# A nanobody interface on a dinitrogenase iron-molybdenum cofactor biosynthesis protein

Target, dinitrogenase iron-molybdenum cofactor biosynthesis protein: MKIGISSTGKDLTATVDQRFGRCPYFLMVDTDTMHTTAVANRQAQAGGGAGIQAAQELANAGVHAVISGNVGPNAFRTLQAAGIEIITGVSGTAAEAVEQYQKGRLSSSQKPSVDSHHGARTEER

Starting nanobody, numbered sequentially along the chain: QVQLQESGGGLVQAGGSLRLSCAASGSIYRVFLMGWYRQAPGKQRELVAHSTSVGITNYADSVKGRFTISRDNAKNTVYLQMNSLKPEDTAVYYCNAIALLSRSRAGQYWGQGTQVTVSS

Structure prediction before any mutation:
């Protein structure tokens, strides 16, 4: 099973990024082998639509689940439309997040995260 | 903060067996991933096998069926049983680990390497 993790860095020693659409990297993890690749998020500096574009890129990569801190409404809708499981409220290292996911300790989120940030990027979470 | 100590390398004839071990020590909350890479002269370092603390394993195609990785989580130790050794298995074998120092801090660590030489 392939999962995507919003990450502050290029490997599992990095932390889960609290921003789905603006994280610098997505870690793509095969949970059956632990093979991991880092994909730079080209949308991290986009003026708008970063969350939607990131969600579409993860859908095109065939991920079954996403792990992040927060996922804004537009990204959430895009991921949900692709049938991708959405897990939010996760912090700490990506390695711990993967381990907790494999143990069944993480629950799917049923609604997008509420974002108190200001500016044009409210849709980017 | 974390050190990896390897042992078990050496010289063996083709068809023989060796068992490598690697122990992680230091200020460790949990060892998430441990495994083995190898590097032959003139080649890039390649994954041989790795294992998570919950038993998820992965092997290079070239060693599947001949090598077995196992862990003793209580001792933070990983083992590589290498059977049916071939001359092309000759390389320096490096222990590798991803260790959690806390829930929010982790590092990747490497051993010094142990030579495995398989004679024909």
């Amino acid at each position: 099973m392939k999962i995507g993790i919003s990450s502050t860095g290029k490997d599992l020693t990095a932390t889960v990024d609290q921003r789905f659409g603006r994280c610098p990297y997505f870690l793509m993890v095969d949970t059956d082998t632990m093979h991991t690749t880092a994909v730079a998020n080209r949308q991290a500096q986009a003026g708008g639509g970063a969350g939607i574009q990131a969600a579409q890129e993860l859908a095109n990569a065939g991920v079954h689940a996403v792990i992040s801190g927060n996922v804004g409404p537009n990204a959430f809708r895009t991921l949900q439309a692709a049938g991708i499981e959405i897990i939010t409220g996760v912090s700490g290292t990506a390695a711990e997040a993967v381990e907790q996911y494999q143990k069944g300790r993480l629950s799917s989120s049923q609604k997008p995260s509420v974002d108190s940030h200001h500016g044009a990027r409210t849709e980017e979470r | 903060q974390v050190q990896l100590q390897e042992s078990g390398g050496g010289l063996v004839q083709a068809g023989g067996s060796l068992r490598l071990s690697c122990a992680a020590s230091g200020s460790i909350y949990r060892v998430f991933l441990m495994g083995w890479y190898r590097q032959a002269p003139g080649k890039q370092r390649e994954l041989v096998a790795h294992s998570t603390s919950v038993g998820i394993t992965n092997y290079a195609d070239s060693v599947k069926g001949r090598f077995t990785i196992s862990r003793d989580n209580a001792k933070n130790t990983v083992y590589l049983q290498m059977n049916s050794l071939k001359p092309e298995d000759t390389a320096v074998y490096y222990c590798n680990a991803i260790a959690l120092l806390s829930r929010s801090r982790a590092g990747q660590y490497w051993g010094q390497g142990t030579q495995v030489t398989v004679s024909s």

All structures and effects described here are model-based predictions, and none has been tested experimentally.

## The binder loops around target M34 and T13

The first mutant makes two substitutions in the starting nanobody, which serves as the template: F32L and G107K. In CDR1, F32 lies against target L12, M34, A95, V98 and E99, while G107 in CDR3 only grazes target T13. The predicted effect on binding is strongly unfavorable. The mutant has no reliable docked position, so there are no new contacts to read. Leucine may cover this largely nonpolar patch less well than a ring does, but a long lysine in place of glycine could also disturb CDR3.

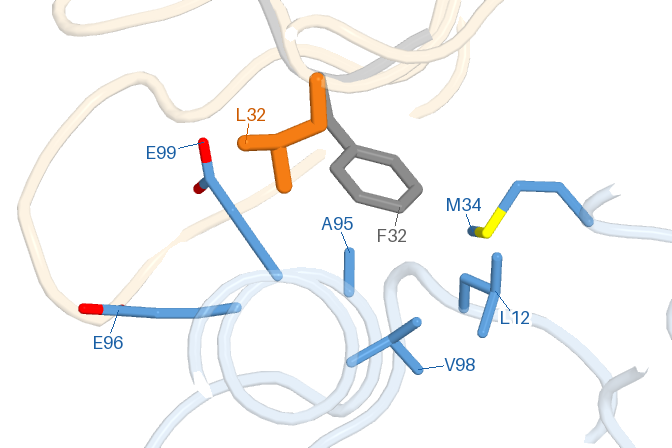
F32L beside target L12, M34, A95, V98 and E99, with the old side chain in gray, the new one in orange and target residues in blue. In every panel, a dashed line is a polar contact in that particular model; the text follows the consensus of the predictions, so the two can differ.

The next mutant pairs F32L with N58H, replacing a CDR2 asparagine that rests on target T33. Against the template, this pair is computed to be highly detrimental. Again the complex cannot be placed with confidence. Suspicion falls on F32L, which both mutants share, although each has a second substitution that could be responsible.

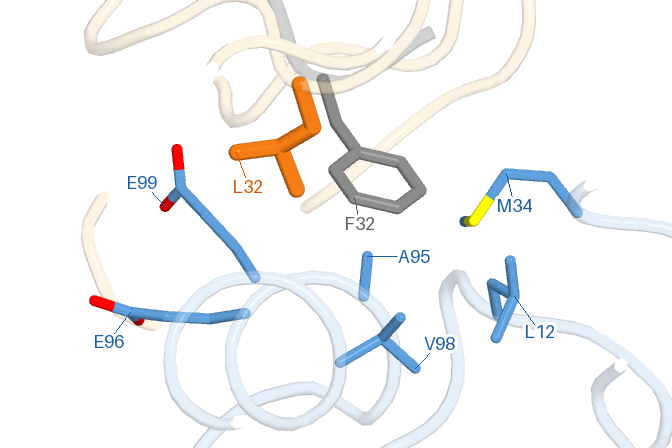
F32L among target L12, M34, A95, E96, V98 and E99.

A106N and G107T alter neighboring CDR3 positions. A106 sits against target T13 and T93, and G107 is at the edge of T13. This mutant is predicted to be a much worse binder, and it yields no dependable pose. Both substitutions enlarge very small residues, so crowding near the two threonines is plausible, as is a change in loop shape.

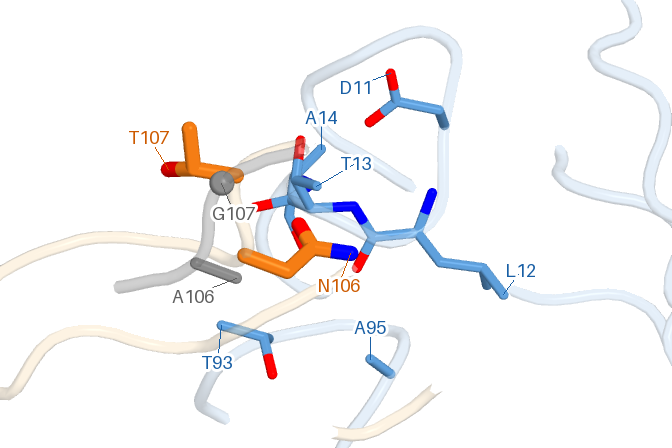
A106N and G107T, laid onto the template's pose, near target L12, T13, A14 and T93.

F32Y adds a hydroxyl to the CDR1 ring, and S53R replaces a CDR2 serine that hydrogen-bonds to target E99. Predicted affinity is diminished relative to the template. Y32 keeps M34, A95 and E99 but loses L12 and V98, suggesting that a hydroxyl suits the greasy part of the patch poorly. R53 hardly reaches E99, so the hydrogen bond is lost with no salt bridge in return. An opposite charge nearby does not guarantee a pairing.

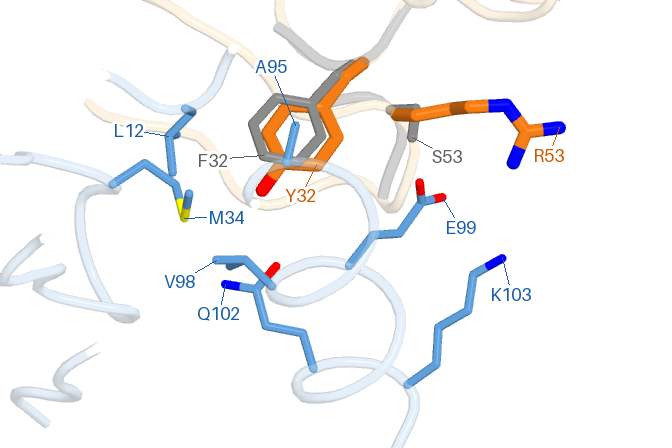
F32Y and S53R with target L12, M34, A95, V98, E99 and K103.

S53Y changes the same hydrogen-bonding serine, together with R105L at a CDR3 position that just brushes target T93. Modelled binding is on par with that of the template, which stays unchanged. Y53 leans on E99, and L105 is as peripheral as the arginine was. Ring packing may compensate for the lost hydrogen bond.

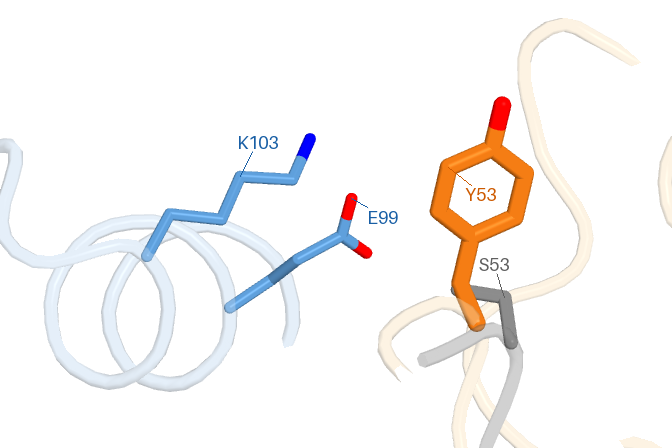
S53Y beside target E99 and K103.

F32R puts a charge where the phenylalanine meets the nonpolar patch, and T52S removes a methyl from a CDR2 residue that touches target M34. Predicted affinity sinks far below the template's, and no credible complex emerges. Arginine could in principle pair with E99, but it would probably have to lie among nonpolar groups, where shedding water is costly. The smaller serine may also leave M34 less covered.

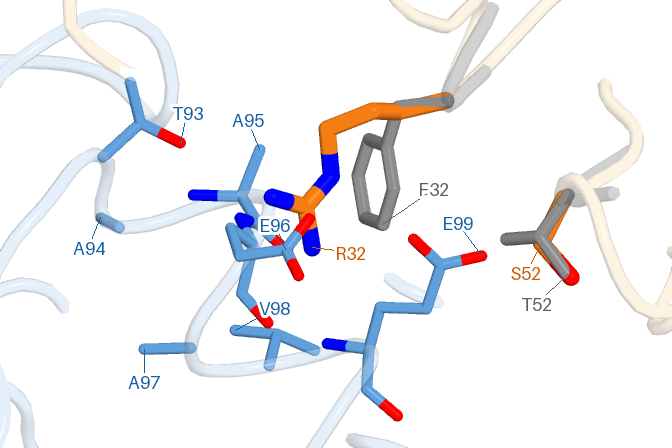
F32R and T52S, laid onto the template's pose, near target A95, E96, V98 and E99.

I56H replaces a CDR2 isoleucine lying on target T33 and M34, while A106Q lengthens the alanine beside T13 and T93. The computed effect on binding is severely unfavorable, and the docking is too uncertain to interpret. Each substitution puts a larger, more polar group at an aliphatic contact, and either could account for the loss.

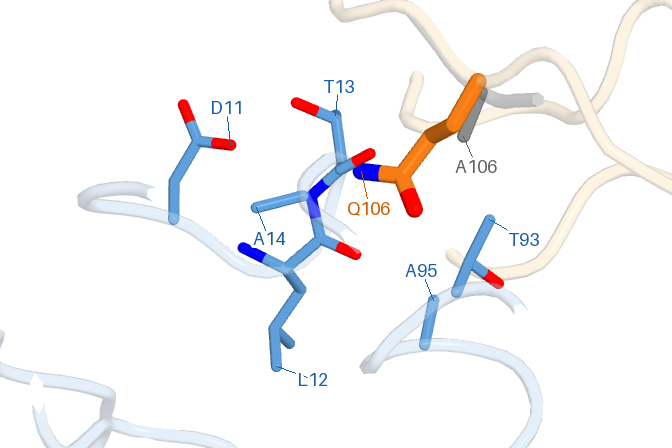
A106Q, laid onto the template's pose, near target L12, T13, A14 and T93.

## The S91–T93 loop and the adjoining helix

R103F and S104W introduce two aromatic residues into CDR3. Binder R103 contributes a backbone-to-backbone hydrogen bond with target T93, and S104 only skims T15, G92 and T93. The pair is predicted to be favorable, and this mutant becomes the template.

F103 preserves the backbone bond and adds packing against S91, G92 and E96. W104 also covers S91 and G92, while binder I56 loses its contact with T33. Glycine has no side chain, so the target probably offers an exposed stretch of backbone on which flat rings can lie. The gain cannot be divided between the two substitutions.

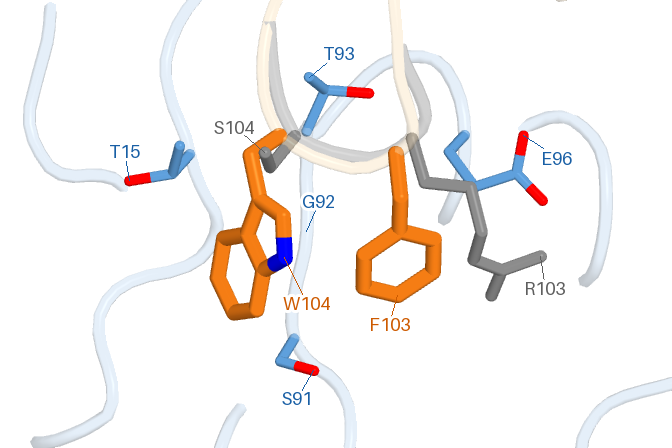
R103F and S104W with target T15, S91, G92, T93 and E96.

R30E reverses the charge of a CDR1 arginine that, in this template, forms salt bridges with target E96 and E99, although it also lies near K103. H50Y accompanies it, replacing a CDR2 histidine that hydrogen-bonds to the backbone of target T33. The prediction is a much worse binder. Y50 keeps that bond and adds packing on T33 and M34, but E30 now faces two glutamates. Exchanging two salt bridges for repulsion is the likelier source of the damage, though the tyrosine may contribute.

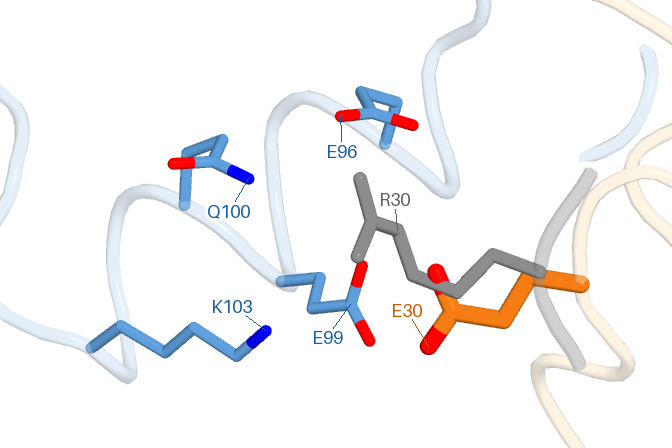
R30E near target E96, E99, Q100 and K103.

I98F enlarges a CDR3 residue in marginal contact with target T13 and A95, and F103L removes the ring lying on S91, G92 and E96. Expected affinity is greatly diminished, with no trustworthy pose. A residue that hardly touches the target can still support its own loop, so extra bulk at 98 may distort CDR3. Leucine may also fit the target loop less well than a flat ring.

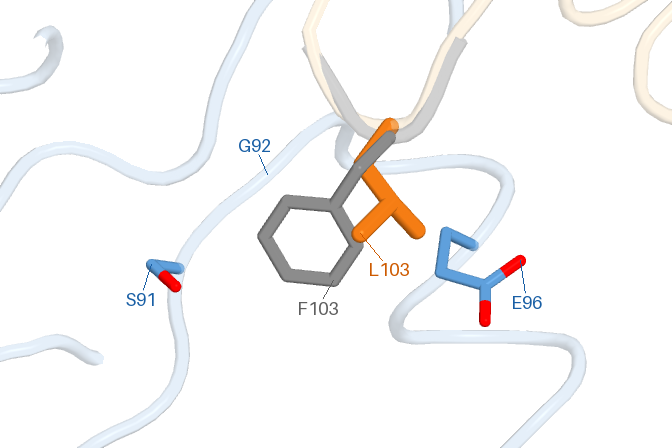
F103L beside target S91, G92 and E96.

F103H puts a polar ring at that same contact, and R105D reverses the charge of the residue at the fringe of target T93. Modelled binding is stronger than the template's, and both substitutions are carried forward.

H103 retains the packing on G92 and the backbone bond to T93, and it gains hydrogen bonds to S91 and E96. Binder I98 now reaches target L12, while D105 still has little contact. Histidine seems well matched to a site where a flat surface is bordered by polar groups. The new bonds are an appealing explanation, but a contribution from the charge reversal cannot be excluded.

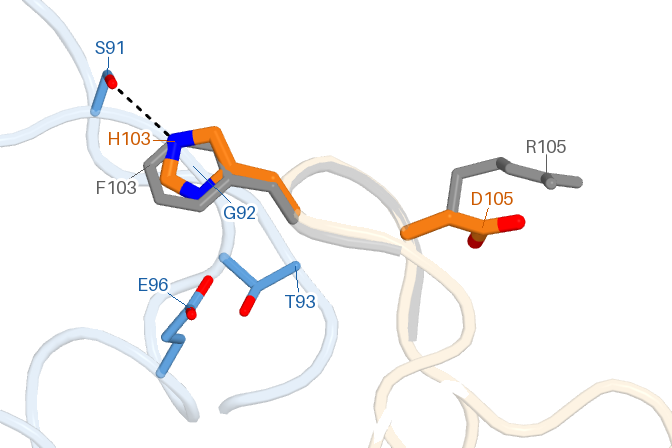
F103H and R105D with target S91, G92, T93 and E96.

H103R and W104S restore the starting residues at the two positions covering target S91 and G92, leaving D105 in place. Predicted affinity drops well below that of the template. R103 keeps only the backbone bond, and S104 is again peripheral. Elsewhere, binder V54 loses target Q102, and binder I98 loses L12. This supports the value of the two rings as a pair, and suggests that D105 cannot sustain the improvement without them.

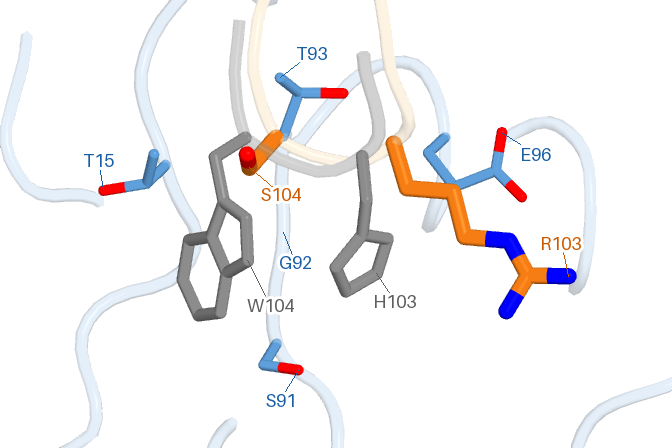
H103R and W104S with target T15, S91, G92, T93 and E96.

## The surface around target A95 and T33

F32E replaces the ring that now contacts target M34, A95, V98 and E99, and A106N changes the alanine against T13 and T93. The predicted effect is strongly unfavorable, and the nanobody finds no well-defined position. Glutamate would bring a negative charge onto a nonpolar patch next to E99. However, A106N has already appeared in a mutant that fared badly, so both are suspects.

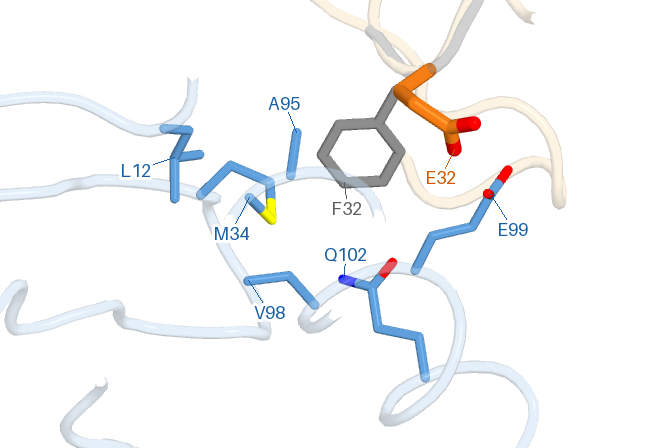
F32E, laid onto the template's pose, near target L12, M34, A95, V98 and E99.

F32L returns, this time with N58V at the CDR2 contact with target T33. The pair is computed to be very detrimental. Here there is a pose to inspect: V58 still touches T33, but L32 holds only A95 and E99, giving up M34 and V98. Binder L100 gains target T93, while binder I56 loses Q102 and I98 loses L12. The reduced coverage fits the idea that leucine cannot span the patch, and all three mutants carrying it are predicted to suffer badly.

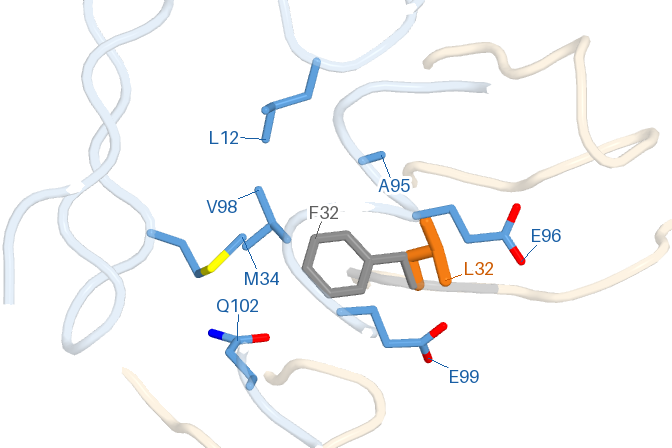
F32L among target L12, M34, A95, V98, E99 and Q102.

H50Y, at the hydrogen bond to the target T33 backbone, is now combined with L100V, which shortens a CDR3 leucine resting on target E96. The mutant is predicted to be a worse binder. Y50 keeps its bond, but V100 makes only glancing contact with T93, A95 and E96.

Contacts also shift elsewhere. Binder F32 regains L12, and I56 exchanges Q102 for T33 and M34, while N58 leaves T33 and R30 loses its salt bridge to E96. The shorter valine and the missing salt bridge may together outweigh the added packing.

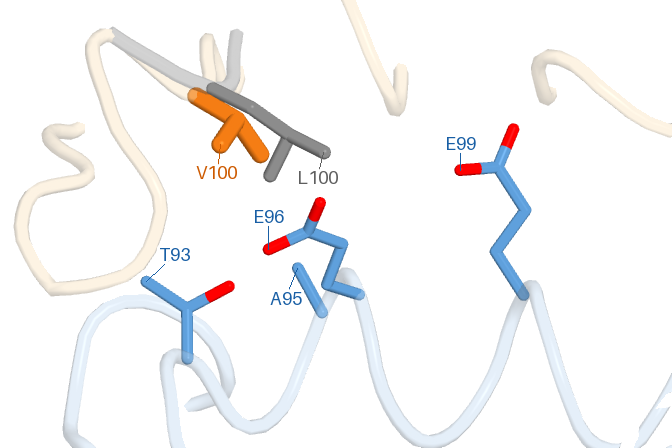
L100V near target T93, A95, E96 and E99.

Y29W enlarges a CDR1 residue that scarcely meets target E96, and L100V again shortens the leucine lying on that glutamate. Predicted affinity is diminished relative to the template. W29 does pack against E96, but V100 is once more left with slight contacts. Two losses sharing L100V suggest that the reach of leucine matters, although neither tests it alone.

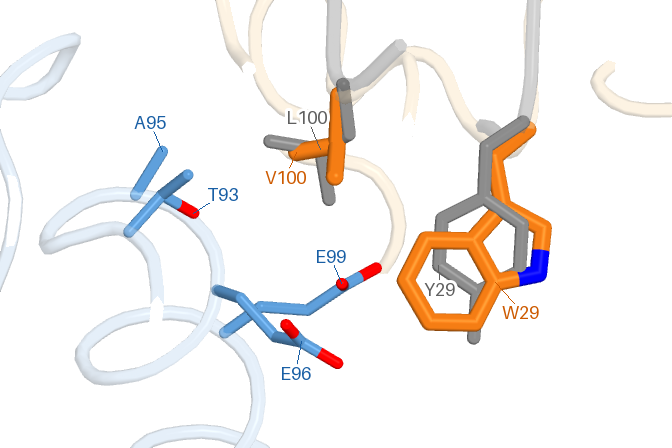
Y29W and L100V with target T93, A95, E96 and E99.

## The CDR2 and CDR3 flanks

V54F and I56V both alter CDR2. In the template, V54 touches target Q102 and K103, and I56 touches D32 and Q102. Modelled binding is stronger, and this mutant becomes the template.

F54 keeps Q102 and K103 and extends to M34 and E99, while V56 settles on T33 and M34. Binder F32 regains L12, though I98 loses it. The ring probably bridges the methionine and the aliphatic stems of the helix side chains, and the smaller residue at 56 may make room for it. The two substitutions can only be credited together.

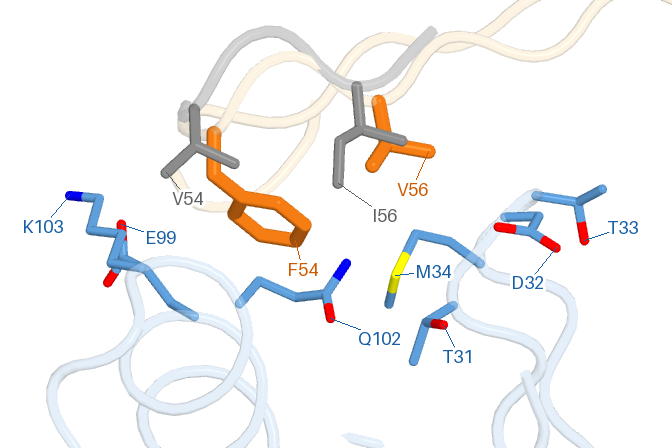
V54F and I56V with target D32, T33, M34, E99, Q102 and K103.

H103N replaces the ring that covers target G92 and hydrogen-bonds to S91 and E96, and A106N replaces the alanine against T13 and T93. Predicted affinity falls far below the template's, and no pose is convincing. Asparagine can form hydrogen bonds but lacks the size and reach of histidine. A106N could also explain the result, since every mutant that enlarges this alanine loses a reliable pose.

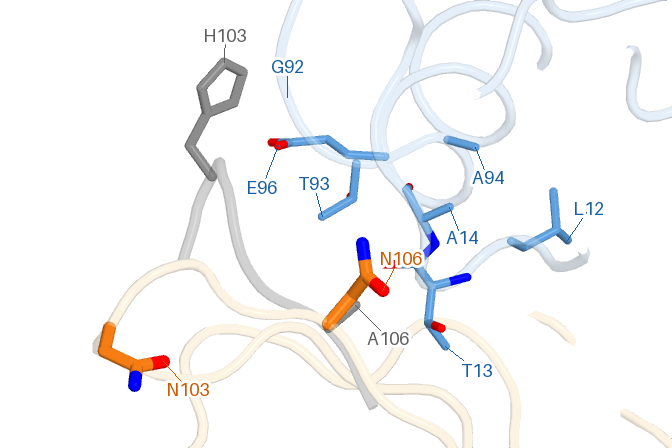
H103N and A106N, laid onto the template's pose, near target T13, G92, T93 and E96.

## The whole interface

The best design overall is the V54F and I56V mutant, which also inherits R103H, S104W and R105D relative to the start. It is predicted to bind far better than the starting nanobody, and its interface is modelled with confidence.

Its sequence: QVQLQESGGGLVQAGGSLRLSCAASGSIYRVFLMGWYRQAPGKQRELVAHSTSFGVTNYADSVKGRFTISRDNAKNTVYLQMNSLKPEDTAVYYCNAIALLSHWDAGQYWGQGTQVTVSS

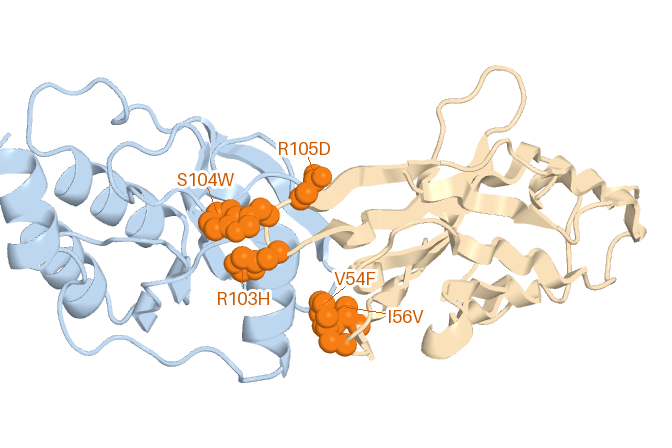
The whole final complex, with the target in pale blue, the binder in pale orange and the side chains that differ from the start as orange spheres.

The predictions favor a binder that covers the target's nonpolar patch of L12, M34, A95 and V98 with phenylalanine at 32. A second phenylalanine at 54, paired with valine at 56, extends that coverage from T33 and M34 to Q102 and K103. Binder T52 adds packing on M34, while H50 and N58 hold T33. On the target's S91–T93 loop, they favor flat rings: tryptophan at 104, and at 103 a histidine that can also hydrogen-bond to S91 and E96.

Target E96 and E99 appear to want a positive partner at binder position 30, with leucine at 100 reaching E96. Position 106 seems best kept as small as alanine, whereas 105 looks permissive and 53 appears to accept serine or tyrosine.

The predictions argue against leucine, tyrosine or a charged residue at 32, an acid at 30, added bulk at 106 or 107, a shorter side chain at 100, and loss of the rings at 103 and 104. Because every mutant carries two substitutions, these preferences are best supported where several mutants agree, as at binder positions 32 and 106.